Mutating an antibody Fv against a Streptomyces acyl carrier protein

Target, acyl carrier protein from Streptomyces: MNAIEERIATVLTEQFKIGREAIAADVTFGSLKFDSLVLIELGLILDKEFDIALEDGELAEAMTIRDAADLVAAKGAVL

Starting Fv, numbered sequentially along each chain: VH: EVQLQQSGAELVKPGASVKLSCTASGFTLTDYPIHWVKQRPEQGLEWIGRINPAKGTIRYDPKFQGKATITADTSSNSAYLQVSSLTSEDTAVYYCARGGLEIGGMDYWGQGTSVTVSS VL: DIQMTQTTSSLSASLGDRVTISCRASQDVFDALNWYQQKPDGTVKLLIYYASNLASGVPSRFSGSGSGTDYSLTISNLEQEDVATYFCQQIFDRTLTFGGGTKLEIK

The two are predicted to dock like this:
């Protein structure tokens, strides 16, 4: 996983209690049991983590960790 | 041509404050984060913090929290670093640098501003 | 905080040499690692970003490599203008940190 994916993985383990072994770049949020409400919460956390502005609905259950990292990068993420 | 022009050298007394400026040309300040870096004489580089001028959000190294204040003025295309309660440990060259987009490095640096704290 | 270590503080080499400068992180930084050149007059330039990407305008004799905790900057065919101090920097953590620097001189 790249640096952004790894940062997202850390958020998932520390703030959403996801086991590290369940996280990989190709894992979808739906497979982690994230629903739309949890994804809104994740979006707010990623906004602060990367100093970006995600819109509601940009994170979706079908997206992978890599898809989220690509979106975060496209928003001009600052580490 | 992208440039960061920093304000001139400062000679200041202990306990005072100093405010350093960094003016961007060749790019719009709100498009990039701006970092500040300290280098004491014959020492390495220390990251102080950075501002995202578009959002007004700021991060500091905890060691500089309360010591340094980073601001920006988009109308003058400038960022500022204020260092308060000056001591001899604050004698340093202070650099501003532009953060690269898409997690790039600090791709353009100012020329540095020398601050000397003497009694 | 992630500590960045450049164990070689000073290095002397001859024109035309291949030089390698090492940088070690206290934990994995996942290639979020940059290299900078500071000339004797104080000017600083980005050389390498994201471990191995050559910054714009930097000669191809500079290259970066490594992963995990261990990273290197290589200068092939050393030239006089390469006299400088070289710093690594991690950008993985919220608090960015630099290595202590490696001063390169020509014999």
């Amino acid at each position: 996983m790249n640096a952004i994916e790894e940062r997202i993985a850390t958020v998932l383990t520390e703030q959403f209690k996801i086991g590290r072994e369940a996280i990989a770049a190709d894992v979808t949020f739906g497979s982690l049991k994230f629903d739309s409400l949890v994804l809104i919460e994740l979006g707010l956390i990623l906004d602060k983590e990367f100093d970006i502005a995600l819109e509601d609905g940009e994170l979706a259950e079908a997206m992978t960790i890599r898809d989220a990292a690509d979106l975060v990068a496209a928003k001009g993420a600052v580490l | 041509e992208v440039q960061l022009q920093q304000s001139g050298a400062e000679l200041v007394k202990p306990g005072a404050s100093v405010k350093l400026s960094c003016t961007a040309s060749g790019f719009t300040l709100t498009d990039y984060p701006i970092h500040w870096v300290k280098q004491r004489p014959e020492q390495g580089l220390e990251w102080i913090g950075r501002i995202n001028p578009a959002k007004g959000t700021i991060r500091y190294d905890p060691k500089f929290q309360g010591k340094a204040t980073i601001t920006a003025d988009t109308s003058s295309n400038s960022a500022y670093l204020q260092v308060s309660s000056l001591t001899s440990e604050d004698t340093a060259v202070y650099y501003c640098a532009r953060g690269g987009l898409e997690i790039g490095g600090m791709d353009y640096w100012g020329q540095g501003t020398s601050v000397t704290v003497s009694s | 905080d992630i500590q960045m270590t450049q164990t070689t503080s000073s290095l002397s080499a001859s024109l035309g040499d291949r030089v390698t400068i090492s940088c070690r992180a206290s934990q994995d930084v996942f290639d979020a690692l940059n290299w900078y050149q500071q000339k004797p007059d104080g000017t600083v330039k980005l050389l390498i970003y994201y471990a191995s990407n050559l910054a714009s305008g930097v000669p191809s004799r500079f290259s970066g490599s490594g992963s995990g905790t261990d990273y290197s900057l290589t200068i092939s065919n050393l030239e006089q203008e390469d006299v400088a101090t070289y710093f690594c920097q991690q950008i993985f953590d919220r608090t960015l940190t630099f290595g202590g620097g490696t001063k390169l001189e020509i014999k």

All structures and binding outcomes here are computed predictions, not measurements.

Trial 1. Light-chain F92Y, in CDR-L3, comes out behind the starting design in the prediction. Phe92 lies against Ala3, Glu6 and Arg7 on the target's first helix, and its backbone hydrogen-bonds to Arg7. The tyrosine variant cannot be placed reliably, so contacts do not explain the cost of the added hydroxyl. The starting design remains the incumbent.

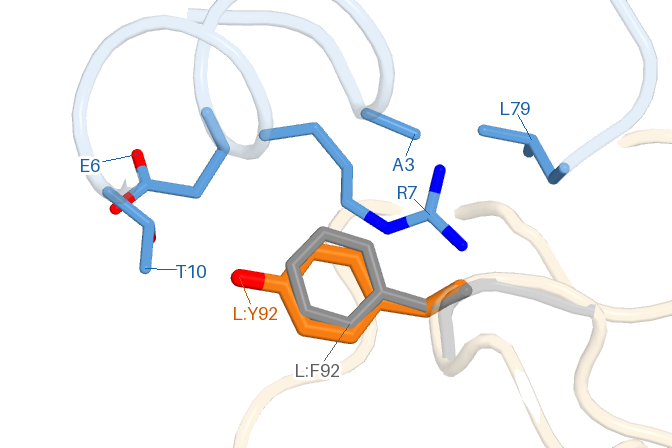
Light-chain F92Y laid onto the earlier pose, with the old side chain gray, the new one orange and target Ala3, Glu6, Arg7, Thr10 and Leu79 blue. Throughout, dashed lines are the polar contacts of just the one model drawn; some don't hold up in repeat predictions, and the text doesn't count them.

Trial 2. With heavy-chain K55R + I103L, computed binding goes up. In CDR-H2, Arg55 keeps the lysine's contacts, including the salt bridge to target Asp51 and the hydrogen bond to the Ile52 backbone, and now also rests against Ile52. In CDR-H3, Leu103 reaches target Ile4 and Leu79, whereas isoleucine has no lasting contact. Either the broader guanidinium group or the new hydrophobic packing could be responsible. Both mutations carry forward.

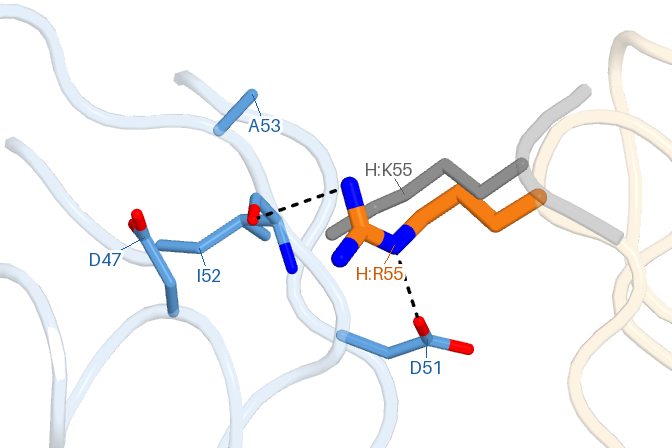
Heavy-chain K55R beside target Asp47, Asp51, Ile52 and Ala53.

Trial 3. Heavy-chain N52S, in CDR-H2, leaves computed binding about level. Serine still touches target Asp51 but lacks the asparagine's hydrogen bond to it. Heavy-chain Arg55 shifts its packing from Asp51 to target Asp47, forming a salt bridge there, while heavy-chain Arg59 loses a hydrogen bond to the target Leu79 backbone. The gains and losses may cancel, and the incumbent stays.

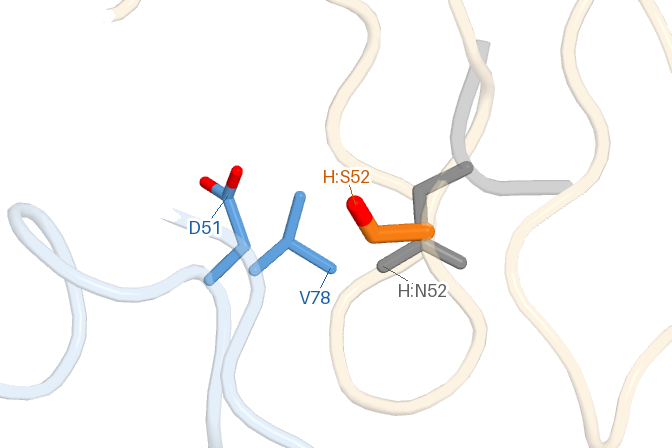
Heavy-chain N52S with target Asp51 and Val78.

Trial 4. Heavy-chain L103K comes out behind in the prediction. The leucine's contacts with target Ile4 and Leu79 disappear, and lysine finds no stable partner. A charged group that prefers water is probably a poor match for these aliphatic side chains. Leu103 is kept.

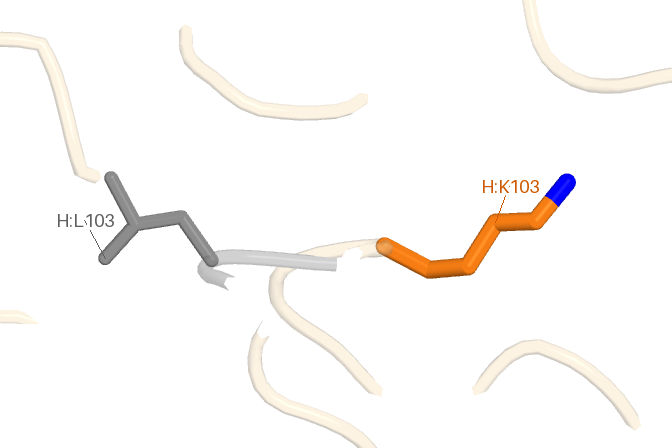
Heavy-chain L103K, with the old binder laid onto the new pose and no target residue close enough to draw.

Trial 5. Heavy-chain E102L, in CDR-H3, comes out ahead in the prediction. Glutamate only grazes target Ala73, Ala74 and Ala77. Leucine settles against target Ile4, Phe50 and Ala77, and its backbone hydrogen-bonds to that of Ala77, although heavy-chain Arg59 loses its bond to the target Leu79 backbone. A nonpolar side chain likely lets the loop approach a patch where burying a carboxylate would be costly. This variant becomes the incumbent.

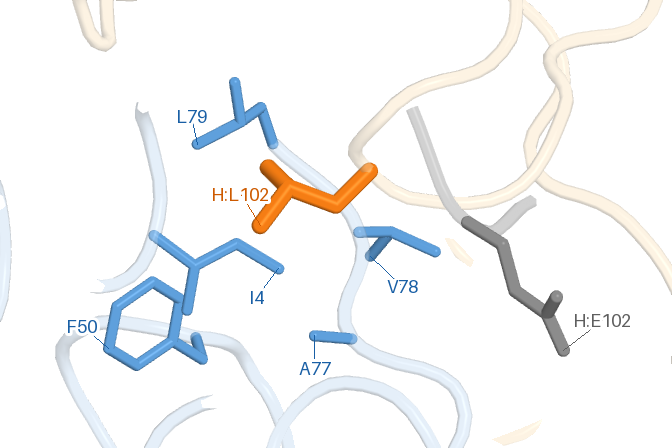
Heavy-chain E102L among target Ile4, Phe50, Ala77, Val78 and Leu79, with the old binder laid onto the new pose.

Trial 6. Light-chain F30N, in CDR-L1, sends computed binding sharply down. Phe30 covers target Ala3 and Glu6, and no dependable arrangement of the complex emerges with asparagine. A small polar amide presumably cannot replace the broad surface that the ring offers the helix. The incumbent stands.

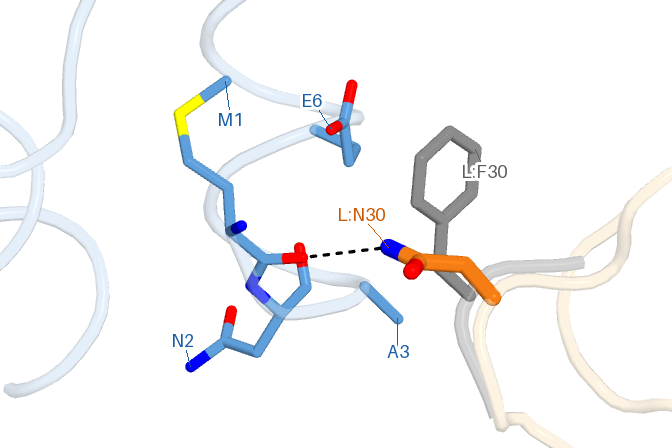
Light-chain F30N near target Met1, Asn2, Ala3 and Glu6.

Trial 7. Heavy-chain R55N + L103W comes out far behind in the prediction. Asn55 hydrogen-bonds to target Asp51 but gives up the arginine's salt bridge, its packing and its bond to the Ile52 backbone. Trp103 keeps the leucine's contact with target Ile4 and adds Ala3. The visible losses are at position 55, but the bulky indole may also carry a cost, and this trial cannot separate them. Neither mutation is kept.

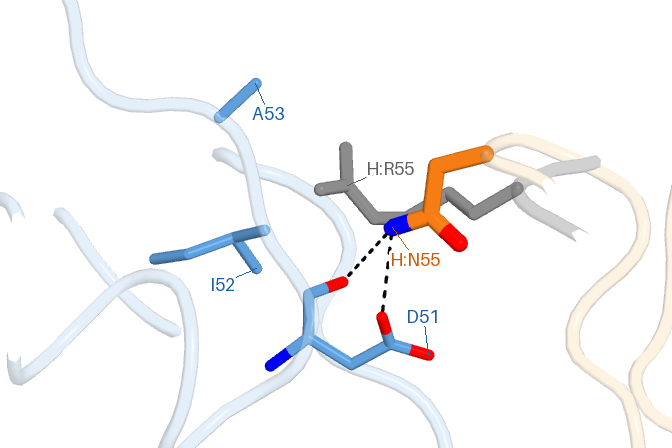
Heavy-chain R55N with target Asp51, Ile52 and Ala53.

Trial 8. Heavy-chain L102V roughly ties with the incumbent in the prediction. Valine loses the leucine's reach to target Ile4 and Phe50 and picks up Ala73, while preserving both the packing and the backbone hydrogen bond with Ala77. Heavy-chain Arg55 loses its bond to the target Asp51 backbone. Nonpolar character and the backbone pairing seem to matter more here than side-chain length. Leu102 stays.

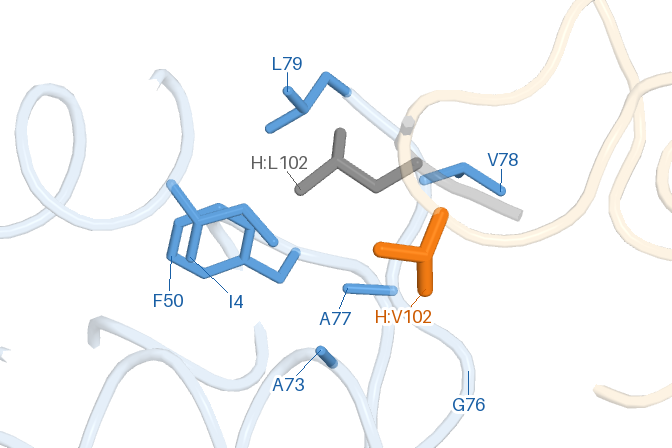
Heavy-chain L102V amid target Ile4, Phe50, Ala73 and Gly76 through Leu79.

Trial 9. After light-chain Y50Q, in CDR-L2, computed binding is essentially unchanged. Tyrosine only brushes target Asn2 and Ala3, and glutamine makes no persistent contact. Heavy-chain Arg55 again loses its bond to the target Asp51 backbone. The ring appears to contribute little directly, and the incumbent is retained.

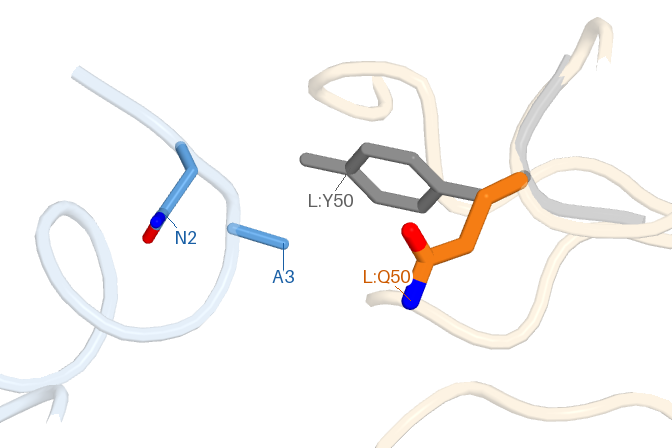
Light-chain Y50Q next to target Asn2 and Ala3.

Trial 10. With heavy-chain R55Y, computed binding goes down steeply. Tyrosine leans on target Ile52 and Ala53, but the salt bridge to Asp51 and the hydrogen bonds to the Asp51 and Ile52 backbones are gone. This target loop seems to need a positively charged hydrogen-bond donor, for which aromatic packing is a poor substitute. Arg55 remains.

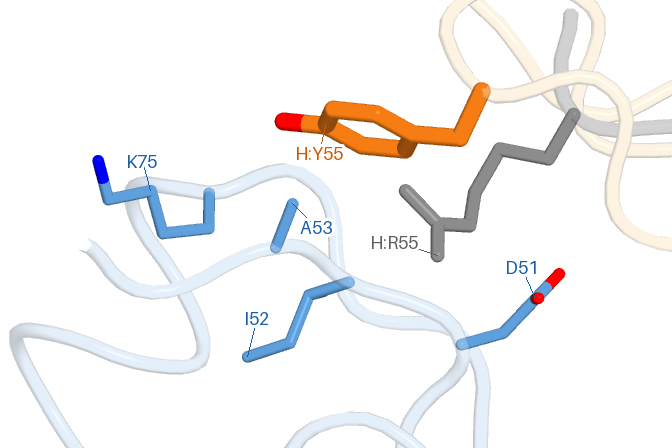
Heavy-chain R55Y with target Asp51, Ile52, Ala53 and Lys75.

Trial 11. Heavy-chain L101R + light-chain Y50F comes out behind in the prediction. In CDR-H3, Leu101 sits against target Gly76, whereas arginine merely skims Ala77 and Val78. Neighbouring heavy-chain Leu102 loses its packing and backbone bond with Ala77. Light-chain Phe50 lacks the tyrosine's faint contact with target Asn2 and Ala3. A disturbed CDR-H3 is a plausible cause, though neither mutation is tested alone. Both are dropped.

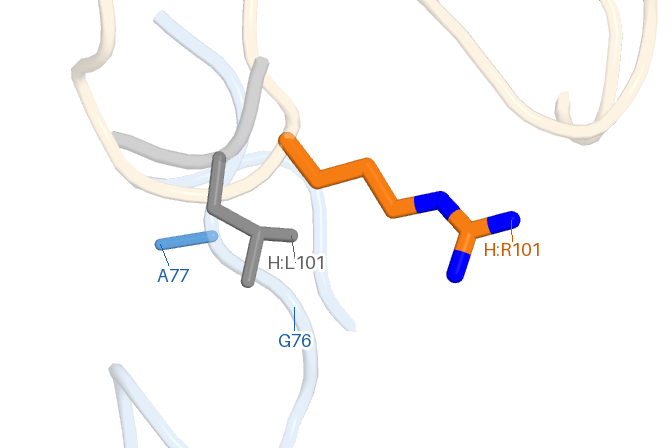
Heavy-chain L101R beside target Gly76 and Ala77.

Trial 12. Heavy-chain P33D, in CDR-H1, falls far behind the incumbent in the prediction. Proline rests against target Val78, and the aspartate variant has no trustworthy placement to compare. The mutation may put a charge against a hydrophobic side chain, loosen a loop that proline holds rigid, or both. Pro33 is kept.

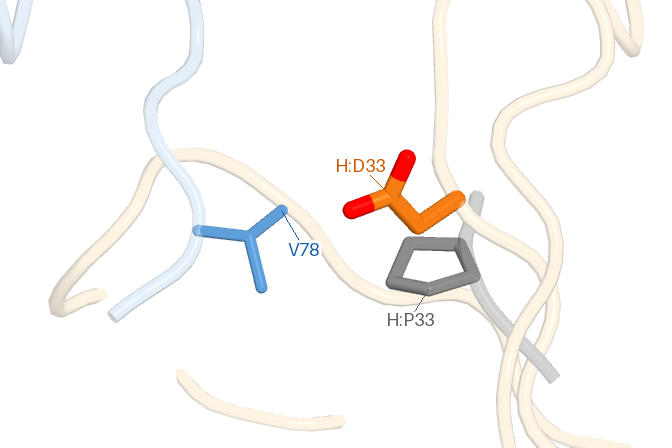
Heavy-chain P33D with target Val78.

Trial 13. Light-chain Y50R brings computed binding down. Like glutamine, arginine loses the tyrosine's light touch on target Asn2 and Ala3, while heavy-chain Arg50 gains contact with target Val78. These contacts do not explain the result. Since glutamine is tolerated, the cost may lie in arginine's charge or length. The incumbent is unchanged.

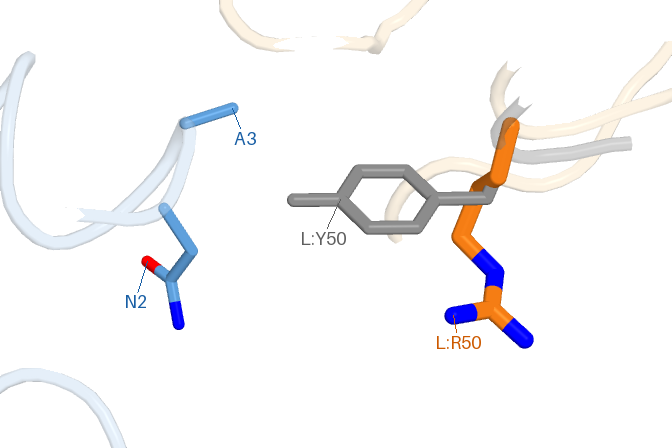
Light-chain Y50R near target Asn2 and Ala3.

Trial 14. For heavy-chain L102V + light-chain F30V, computed binding goes down. Val102 keeps target Ile4, Ala77 and the backbone bond, exchanging Phe50 for Leu79. Val30 still meets target Ala3 and Glu6 and adds Asn2. Because L102V alone is about neutral in trial 8, suspicion falls on F30V or the combination: valine may touch the same residues as the ring while covering them less fully. Neither mutation carries forward.

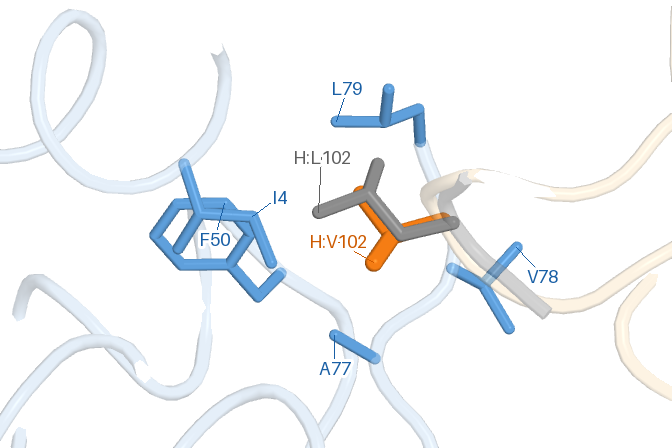
Heavy-chain L102V with target Ile4, Phe50, Ala77, Val78 and Leu79.

Trial 15. With heavy-chain A54R, in CDR-H2, computed binding goes up. Alanine has no sustained contact with the target, while arginine extends to hydrogen-bond with the backbone of target Gly76. Loops often leave carbonyl oxygens exposed, and a long donor reaching one probably accounts for the gain. Arg54 joins the incumbent.

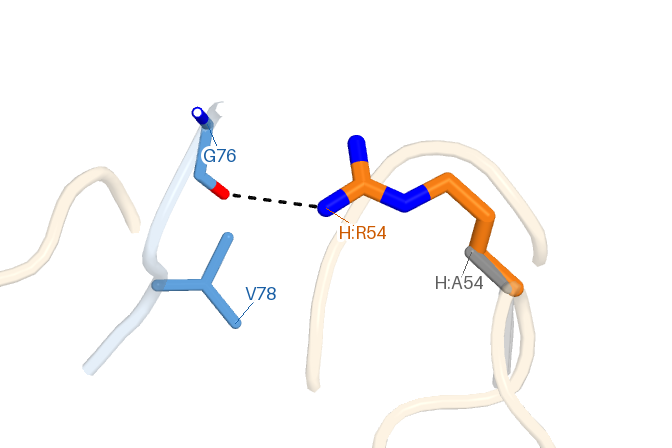
Heavy-chain A54R beside target Gly76 and Val78.

Trial 16. Heavy-chain G104F, in CDR-H3, comes out behind in the prediction. Glycine lies just within reach of target Leu79, and phenylalanine finds no lasting contact. Heavy-chain His35 and Gly100 lose their hydrogen bonds to the Leu79 backbone, and heavy-chain Arg55 loses its bond to the target Asp51 backbone. The ring seems to unsettle its surroundings while adding nothing, and Gly104 stays.

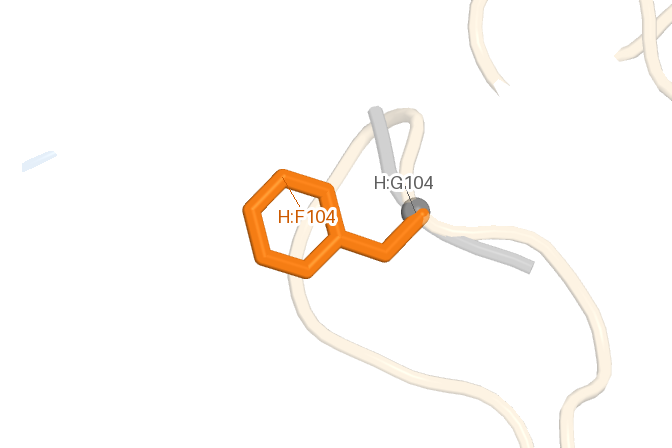
Heavy-chain G104F, with no target residue near enough to draw.

Trial 17. Light-chain V29I, in CDR-L1, takes computed binding far down. Neither side chain engages the target steadily, yet heavy-chain His35 loses its packing and hydrogen bond with target Leu79, and heavy-chain Arg54 loses its bond to target Gly76. Local contacts offer no explanation, though the extra methylene may alter packing beneath the loop and shift how the target sits. Val29 is retained.

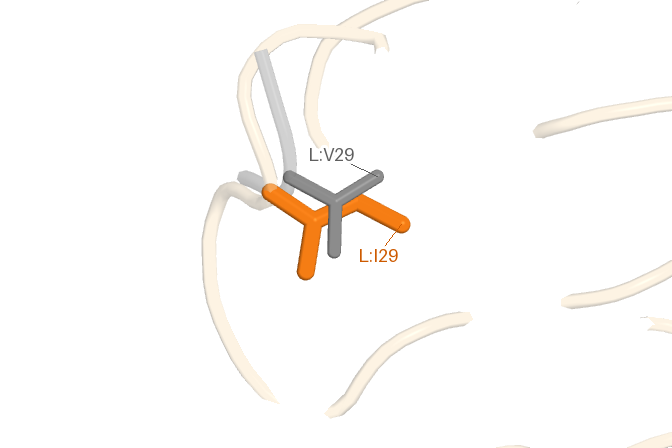
Light-chain V29I, with no target residue within drawing range.

Trial 18. Heavy-chain G105L, in CDR-H3, comes out far behind in the prediction. Glycine makes only glancing contact with target Leu79, and the position of the leucine variant is too uncertain to interpret. There may be no room for a side chain, or the loop may need backbone angles that favor glycine. The incumbent holds.

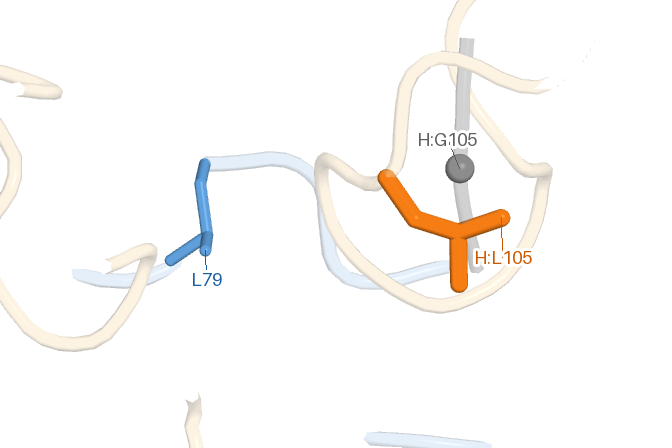
Heavy-chain G105L with target Leu79.

The best design is the incumbent from trial 15, carrying heavy-chain A54R + K55R + E102L + I103L and an unchanged light chain. It comes out far ahead of the starting design in the prediction, and its interface is modelled with moderate confidence.

Final Fv: VH: EVQLQQSGAELVKPGASVKLSCTASGFTLTDYPIHWVKQRPEQGLEWIGRINPRRGTIRYDPKFQGKATITADTSSNSAYLQVSSLTSEDTAVYYCARGGLLLGGMDYWGQGTSVTVSS VL: DIQMTQTTSSLSASLGDRVTISCRASQDVFDALNWYQQKPDGTVKLLIYYASNLASGVPSRFSGSGSGTDYSLTISNLEQEDVATYFCQQIFDRTLTFGGGTKLEIK

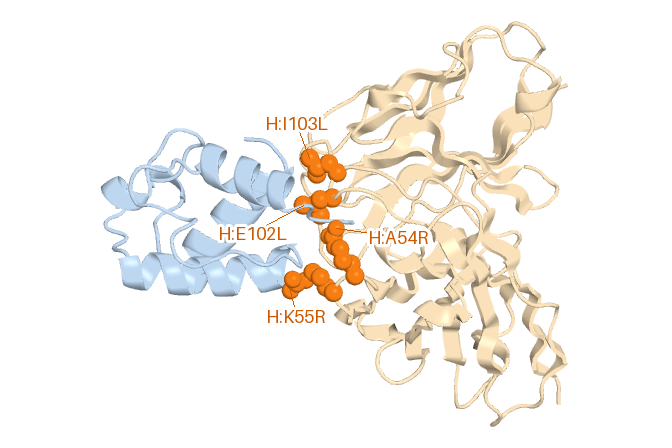
The whole final complex, with the target pale blue, the binder pale orange and the side chains that differ from the start as orange spheres.

The predictions favor a binder that surrounds target Asp51 with positive charge and hydrogen-bond donors. Heavy-chain Arg50 and Arg55 supply salt bridges, supported by Asn52 and Thr57, and serine is tolerated at position 52. Both variants with a neutral residue at position 55 fall far behind, one of them alongside another mutation. Long donors also suit the target's backbone: heavy-chain Arg54 reaches target Gly76, and heavy-chain Arg59 reaches target Lys48 and Glu49, despite lying near the like charge of target Arg7.

Around target Ile4, Phe50 and Ala77 through Leu79, the predictions favor nonpolar side chains combined with backbone hydrogen bonds. On the heavy chain, that means leucine or valine at 102, leucine at 103 and proline at 33. Heavy-chain His35, Arg50 and Gly100 bond to the backbone of target Leu79, while light-chain Ile91 and Leu96 lie against that residue. Along the target's first helix, phenylalanine is preferred at light-chain positions 30 and 92 over the replacements tried.

The predictions argue against charge at heavy-chain positions 33, 102 and 103, and against arginine at light-chain position 50, where glutamine is tolerated. They also disfavor added bulk at heavy-chain Gly104 and Gly105 and light-chain Val29, which have little or no contact with the target but probably help the binding loops keep their shape.